The target is bacterial gluconokinase.

Target sequence: MPCKELKTRILVVMGVSGSGKTTIGKALAEALGWSFIEGDQFHSKENVEKMANGVPLTDEDRAAWLDSLRKEIENHLTSGNTAVLACSALKADYREKLKVDNRVQFVFLNIPFGVAKERVSNRKGHFMPASLLKSQFETLQQPEGDDSINVDAQQTPDLIVKEVVAKLQAE

Starting minibinder: QTIEELRRAFATASLKYFEAMSKKSAGEYDPEIAMSAIDAIGFLWQRLLDSGEMSEEELDRFFVEIEEDFYRRRLAAAQ

Folding the sequences together gives this model.
């Protein structure tokens, strides 16, 4: 229950594979009473078809996808709606594109490589070989300072949610 | 999409990843290409797993086989 209207209206949960973006994003949306958006569902039919045929997306395809996500964020803000969005957002450019204004905040699910590797190795139904996971960490431009709410993703989901909600209320 | 088409697409995306990674030593590495390939690999992995035709262990072995074949052919071409 919000005691006071939060400054943040859109929360982007970001991180590498194995950090828990969807699990934590859904838990945050439930705790806040906000909608949950899976960023991957905003790929165009063309992008989905490319990936289904083993064709990696171009820079242009990704930019268009990020534009679609930005427009969805803008629509929520304009309509007075709130949402939690799960999106890896590993590069600063991507985050800049999604940060429509100061009502958008990022949650970085921070996890060391070794812990992420152990988690993905122990999960059923999740594909992330060590080489692919390492490539994600090498691409990650970690947000600094006030650019995000940085949380230790080794905590339980309940503790992560409590920490994030407390920080949003302190803003 | 048939199981064989999905396997071929998975191999295609995996080869694009390994090709991008192989360019690091030549200073021609483009991390955007590598990350795009990873996204396609993950997408196809899930579809292959959901098909019920391949187990996680079979998919892991398939990925390793693609990697080994890529580097084996690369070594042979360098000789």
């Amino acid at each position: 229950m919000p005691c006071k209207e939060l400054k943040t209206r859109i929360l982007v949960v970001m991180g590498v594979s194995g950090s828990g973006k969807t699990t934590i994003g859904k838990a945050l949306a439930e705790a806040l009473g906000w909608s949950f958006i899976e960023g991957d569902q905003f790929h165009s039919k063309e992008n989905v078809e490319k990936m289904a045929n083993g064709v990696p997306l171009t820079d242009e395809d990704r930019a268009a996808w990020l534009d679609s996500l930005r427009k969805e964020i803008e629509n929520h803000l304009t309509s007075g709606n709130t949402a939690v969005l799960a999106c890896s957002a590993l590069k600063a450019d991507y985050r800049e594109k999604l940060k429509v204004d100061n009502r958008v905040q990022f949650v970085f699910l921070n996890i060391p490589f070794g812990v992420a590797k152990e988690r993905v190795s122990n999960r059923k139904g999740h594909f992330m070989p060590a080489s692919l996971l390492k490539s994600q960490f090498e691409t990650l431009q970690q947000p600094e300072g006030d650019d995000s709410i940085n949380v230790d993703a080794q905590q339980t989901p309940d503790l992560i949610v409590k920490e994030v909600v407390a920080k949003l209320q302190a803003e | 999409q048939t199981i064989e088409e999905l396997r071929r697409a998975f191999a295609t995306a995996s080869l694009k990843y390994f090709e991008a990674m192989s360019k690091k030593s030549a200073g021609e590495y483009d991390p955007e290409i590598a990350m795009s390939a990873i996204d396609a690999i993950g997408f196809l992995w899930q579809r292959l797993l959901d098909s019920g035709e391949m187990s996680e262990e079979e998919l892991d072995r398939f990925f390793v086989e693609i990697e080994e074949d890529f580097y084996r052919r690369r070594l042979a071409a360098a000789q």

Structures and outcomes alike are computed, not measured, with each effect drawn from a comparison of predicted interfaces.

## Variant 1: Y17F

With Y17F, in the binder's first helix, the modelled interface deteriorates. In the parent, the best design so far, Y17 rests against target L132 and hydrogen-bonds to target S135 and the backbone of S131. Phenylalanine keeps the ring but lacks the hydroxyl, so losing those bonds is the likely cost, though the variant cannot be placed reliably on the target.

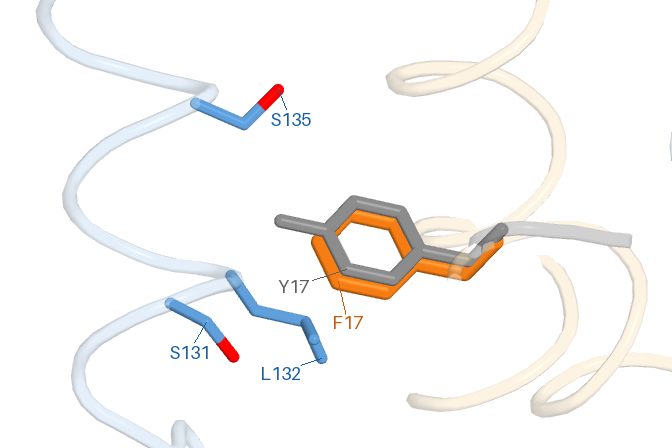
Y17F beside target S131, L132 and S135, with the old side chain gray, the new one orange and target residues blue. Throughout, dashed lines are the polar contacts of just the one model drawn; the description keeps to bonds found in a majority of the models.

## Variant 2: Y17F+I41L

Y17F+I41L comes out far behind in the prediction. Binder I41, in helix 2, normally lies against target F127 and L132. The setback exceeds that of Y17F alone, suggesting that leucine's different branching suits this hydrophobic patch less well, at least alongside F17. No dependable structure is available to confirm this.

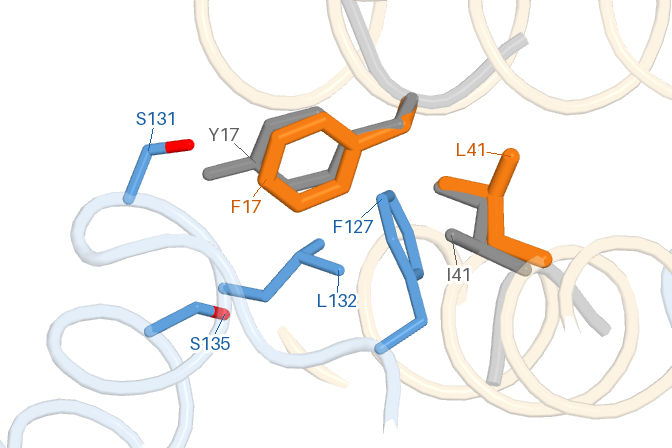
Y17F+I41L with target F127, S131, L132 and S135.

## Variant 3: A9I+L49M

A9I+L49M brings a large predicted loss. In the parent, A9 of helix 1 touches target N53, and L49 of helix 2 touches target G125. Isoleucine adds bulk and methionine adds flexibility, but their new contacts are uncertain and neither replacement can be blamed alone.

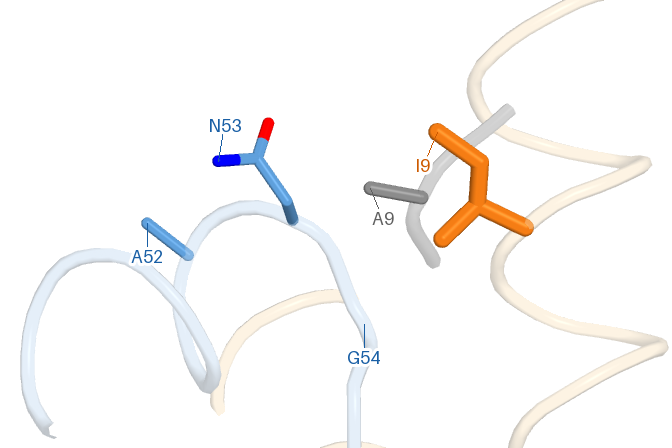
A9I near target A52, N53 and G54.

## Variant 4: S36D

S36D, in helix 2, makes the design less likely to bind, by the model. The serine sits against target P56 and hydrogen-bonds to target R62 and the backbone of L57. Aspartate could in principle pair with the arginine, but no convincing arrangement emerges. A carboxylate may be too large to sit so near the target's backbone.

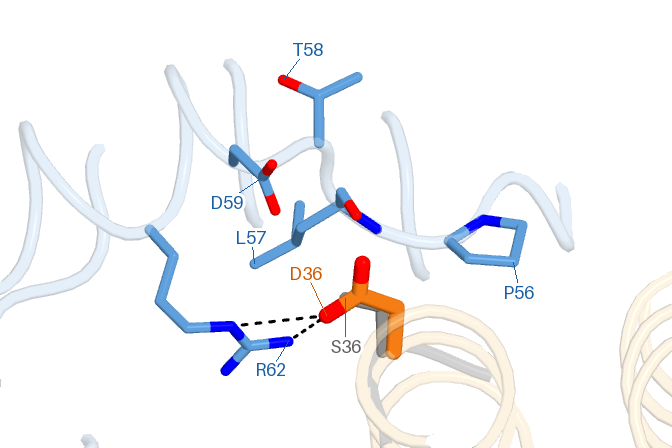
S36D among target P56, L57, T58, D59 and R62.

## Variant 5: S36T

The modelled interface deteriorates sharply with S36T. Threonine retains the hydroxyl that serine offers to target L57 and R62, yet the binder's placement becomes uncertain. Taken with S36D, this suggests a cramped site, where a methyl branch close to the binder's backbone is especially hard to accommodate.

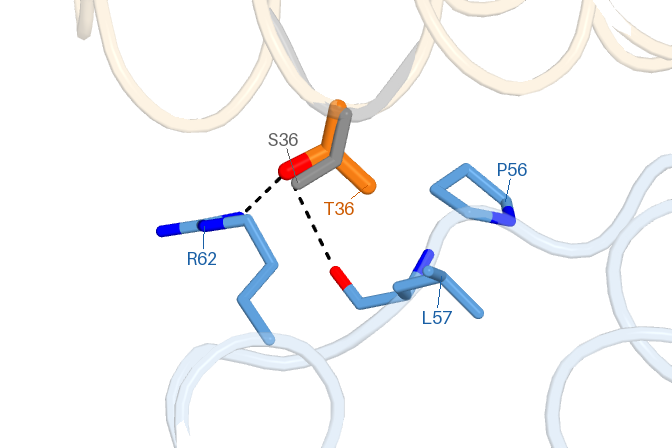
S36T next to target P56, L57 and R62.

## Variant 6: S36G

S36G brings a large predicted gain and becomes the parent. Glycine gives up serine's hydrogen bonds and only grazes target P56 and L57. Elsewhere, binder D39 gains a salt bridge with target R62, binder E32 settles against target D59, and binder Y17 against target S131. Removing the side chain plausibly lets the surrounding surfaces fit more closely, which would also explain why both larger residues fare poorly.

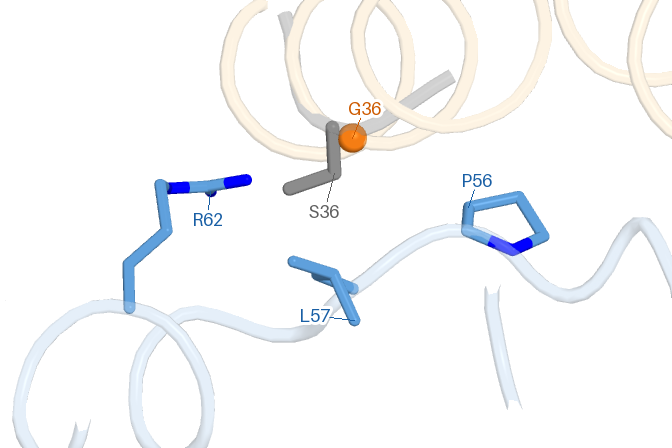
S36G next to target P56, L57 and R62.

## Variant 7: A9W

A9W falls far behind the new parent in the prediction. Tryptophan touches target N53 just as alanine does, and its large ring finds no additional partner. The contacts alone do not explain the loss, although a preference for a small side chain beside this polar residue would also fit A9I+L49M.

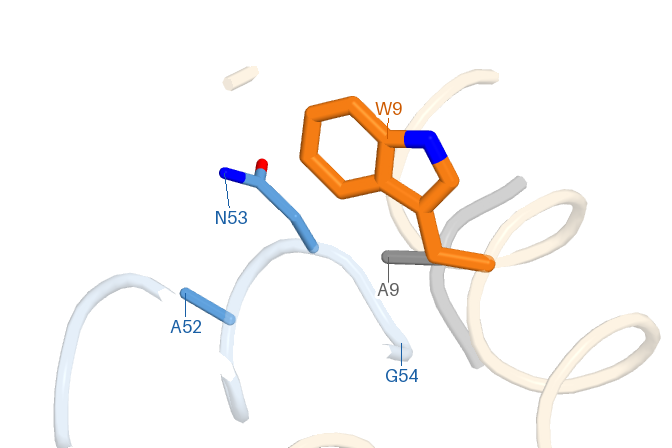
A9W near target A52, N53 and G54.

## Variant 8: L44P

By the model, L44P leaves the design much less likely to bind. Leucine's contact with target A52 gives way to a glancing one with target M51, and binder A40 loses its own contact with that methionine. Proline cannot donate a backbone hydrogen bond, so it probably distorts helix 2 as well as removing hydrophobic surface.

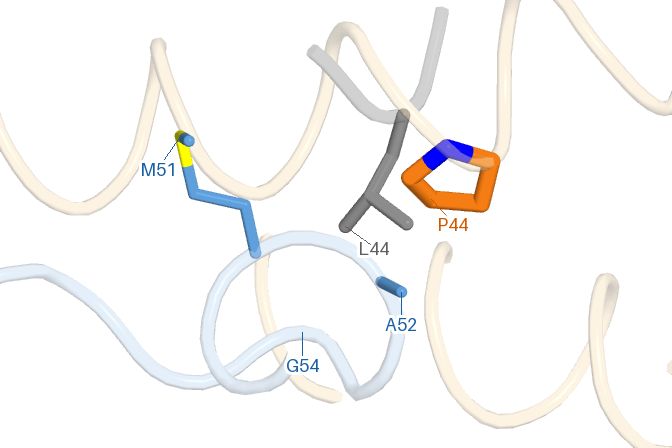
L44P with target M51, A52 and G54.

## Variant 9: A37S+A40I

A large predicted loss follows A37S+A40I. These helix 2 alanines lie against target P56 and M51, respectively, and the variant has no trustworthy docked position. Serine brings polarity to a nonpolar contact, while isoleucine brings bulk where a methyl group already reaches the target. Either or both could be responsible.

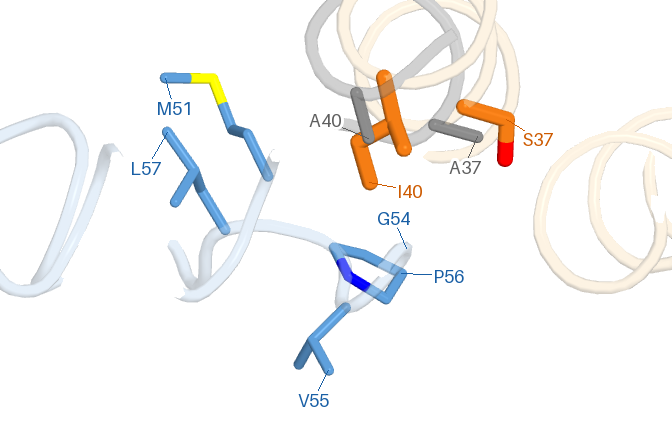
A37S+A40I facing target M51 and the loop from G54 to L57.

## Variant 10: A40E

With A40E, the modelled interface deteriorates severely. The small nonpolar group against target M51 becomes a long, charged one, and the complex is no longer predicted with confidence. Crowding, which may also affect A40I, and the cost of burying a charge are both plausible causes.

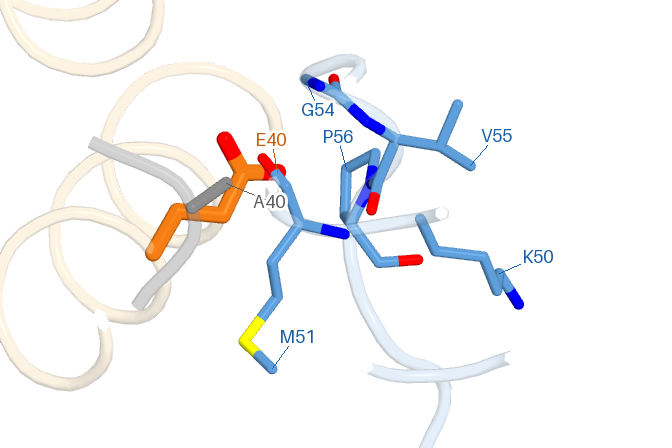
A40E near target K50, M51, G54, V55 and P56.

## Variant 11: F43Q

F43Q comes out far behind in the prediction. From helix 2, the phenylalanine ring covers target V48, M51 and A52, whereas glutamine reaches only M51. Binder D39 also loses its salt bridge with target R62, although binder E32 gains packing against that arginine. The hydrophobic patch appears to need a broader, less polar partner than glutamine.

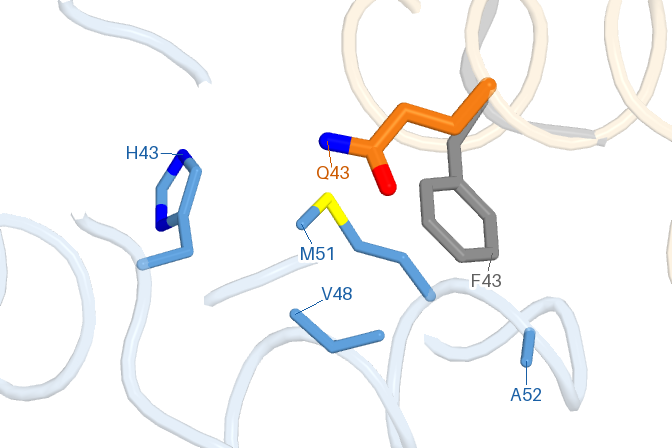
F43Q with target H43, V48, M51 and A52.

## Variant 12: F43A

F43A produces a large predicted loss. Alanine is nonpolar and favors helices, but it is presumably too short to span target V48, M51 and A52, and no reliable binding geometry is found. Together with F43Q, this suggests that the position needs size as well as hydrophobicity.

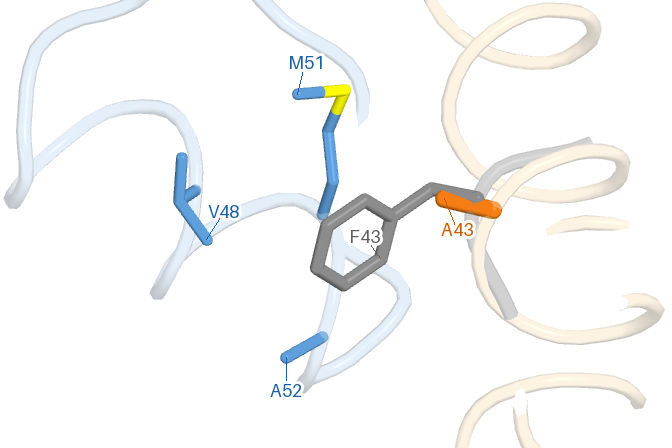
F43A facing target V48, M51 and A52.

## Variant 13: L44M

The L44M variant is much less likely to bind, by the model. Methionine is hydrophobic and, unlike proline, comfortable in a helix, so helix disruption is unlikely to explain both results here. Leucine's branched shape may matter against target A52, though the methionine's contacts are too uncertain to tell.

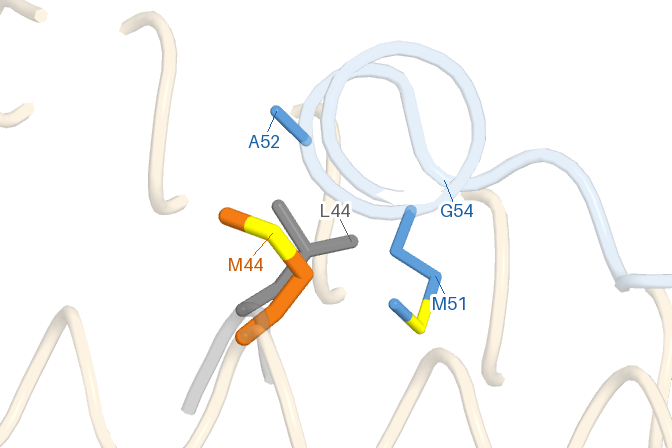
L44M with target M51, A52 and G54.

## Variant 14: T12N

T12N, in helix 1, leaves the prediction essentially unchanged and is not carried forward. Threonine only brushes target G54, while asparagine hydrogen-bonds to its backbone. The new bond may simply replace one to water, leaving little net benefit.

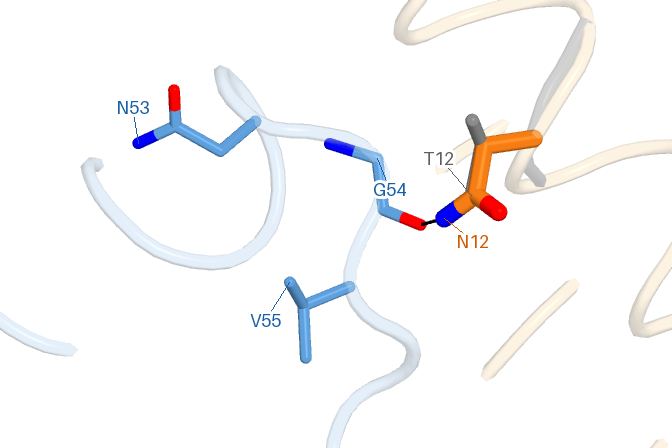
T12N beside target N53, G54 and V55.

## Variant 15: I38V+E56D

With I38V+E56D, the modelled interface improves greatly, and both replacements join S36G in the parent. In helix 2, valine keeps isoleucine's contact with target L132. In helix 3, aspartate preserves the hydrogen bond to the backbone of target G125 but lies against target F127 instead of K124.

Binder W45 also gains contact with target P129 while leaving G125 and H126, and binder F10 parts from target F127. The shorter side chains may allow a better seating against this target loop, but neither is tested alone, so the credit belongs to the pair.

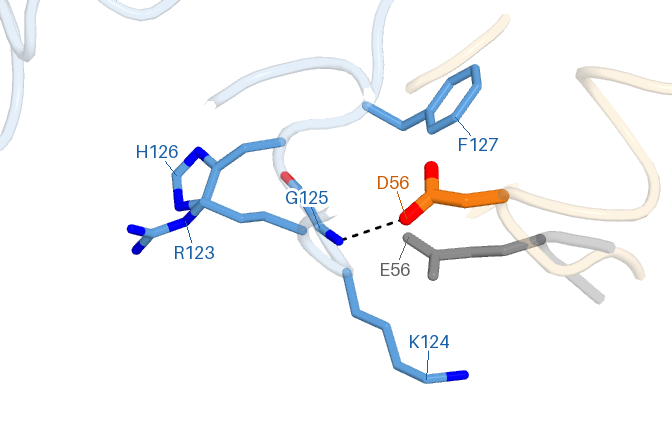
E56D along the target loop from R123 to F127.

## Variant 16: E32H+D56Y

E32H+D56Y comes out behind in the prediction. Binder E32, in helix 2, forms salt bridges with target R62 and K91 despite the nearby negative charge of target D59. Histidine hydrogen-bonds to that aspartate but forfeits the bridges. Binder Y56 leaves target G125 and F127 for a hydrogen bond to the backbone of target V120.

Binder V38 and W45 gain contact with target M128, and W45 bonds to the backbone of target F127, while binder Y17 loses hold of target S131. The new interactions apparently do not repay those surrendered.

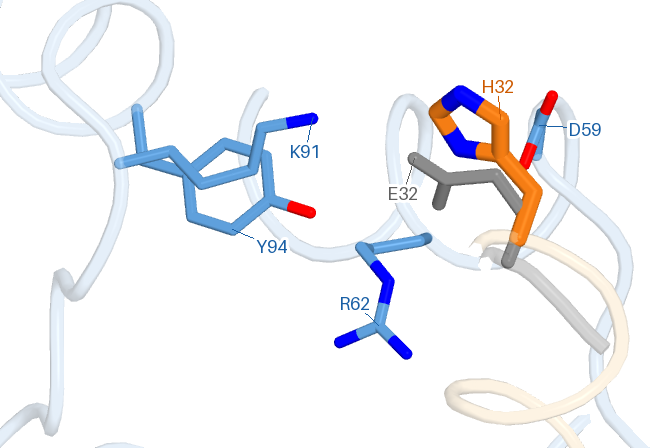
E32H among target D59, R62, K91 and Y94.

## Variant 17: E32Y+D60F

E32Y+D60F gives a predicted loss, so the parent stands. Tyrosine lies against target D59 and K91 but cannot form glutamate's salt bridges. In helix 3, binder F60 keeps aspartate's contact with target F127 and adds P129. Both variants that remove the charge of binder E32 fall behind, which implicates the bridges, although neither isolates that replacement.

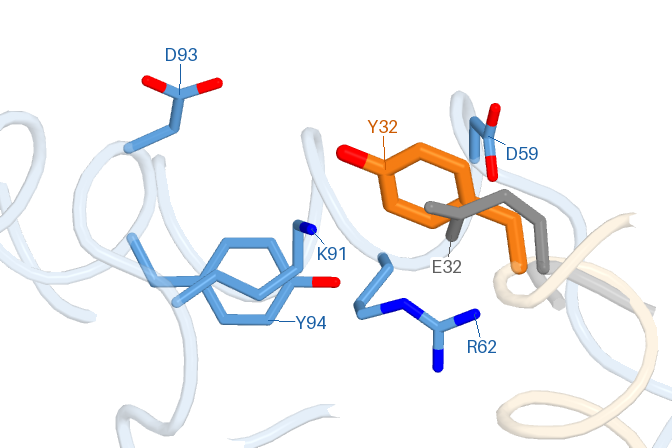
E32Y among target D59, R62, K91, D93 and Y94.

## The resulting design

The best design overall carries S36G+I38V+E56D. It comes out far ahead of the start in the prediction, with a confidently modelled interface.

Final sequence: QTIEELRRAFATASLKYFEAMSKKSAGEYDPEIAMGAVDAIGFLWQRLLDSGEMSDEELDRFFVEIEEDFYRRRLAAAQ

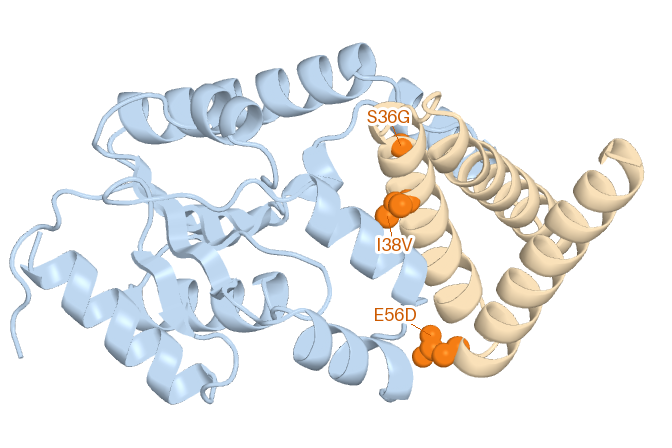
The whole final complex, with the target pale blue, the binder pale orange and the replacements S36G+I38V+E56D marked as orange spheres.

## What this target wants

The predictions favor well-fitted hydrophobic side chains against target V48, M51 and A52: a broad ring at binder position 43, leucine at 44 and alanine at 40. Along target N53 to L57 they favor small residues, above all glycine at binder position 36, and also alanine at 9.

Around target F127, P129 and L132, the favored design offers a nonpolar surface made of binder V38, I41, W45 and F63, with V38 supported only in combination with D56. Its likely polar anchors are binder D56 at the backbone of target G125, the hydroxyl of binder Y17 at target S131 and S135, and the negative charge of binder E32 at target R62 and K91.

The predictions disfavor added bulk at binder positions 9 and 36, a long charged residue at 40, and loss of the ring at 43 or the hydroxyl at 17. At position 44 they argue against both proline and the seemingly conservative methionine.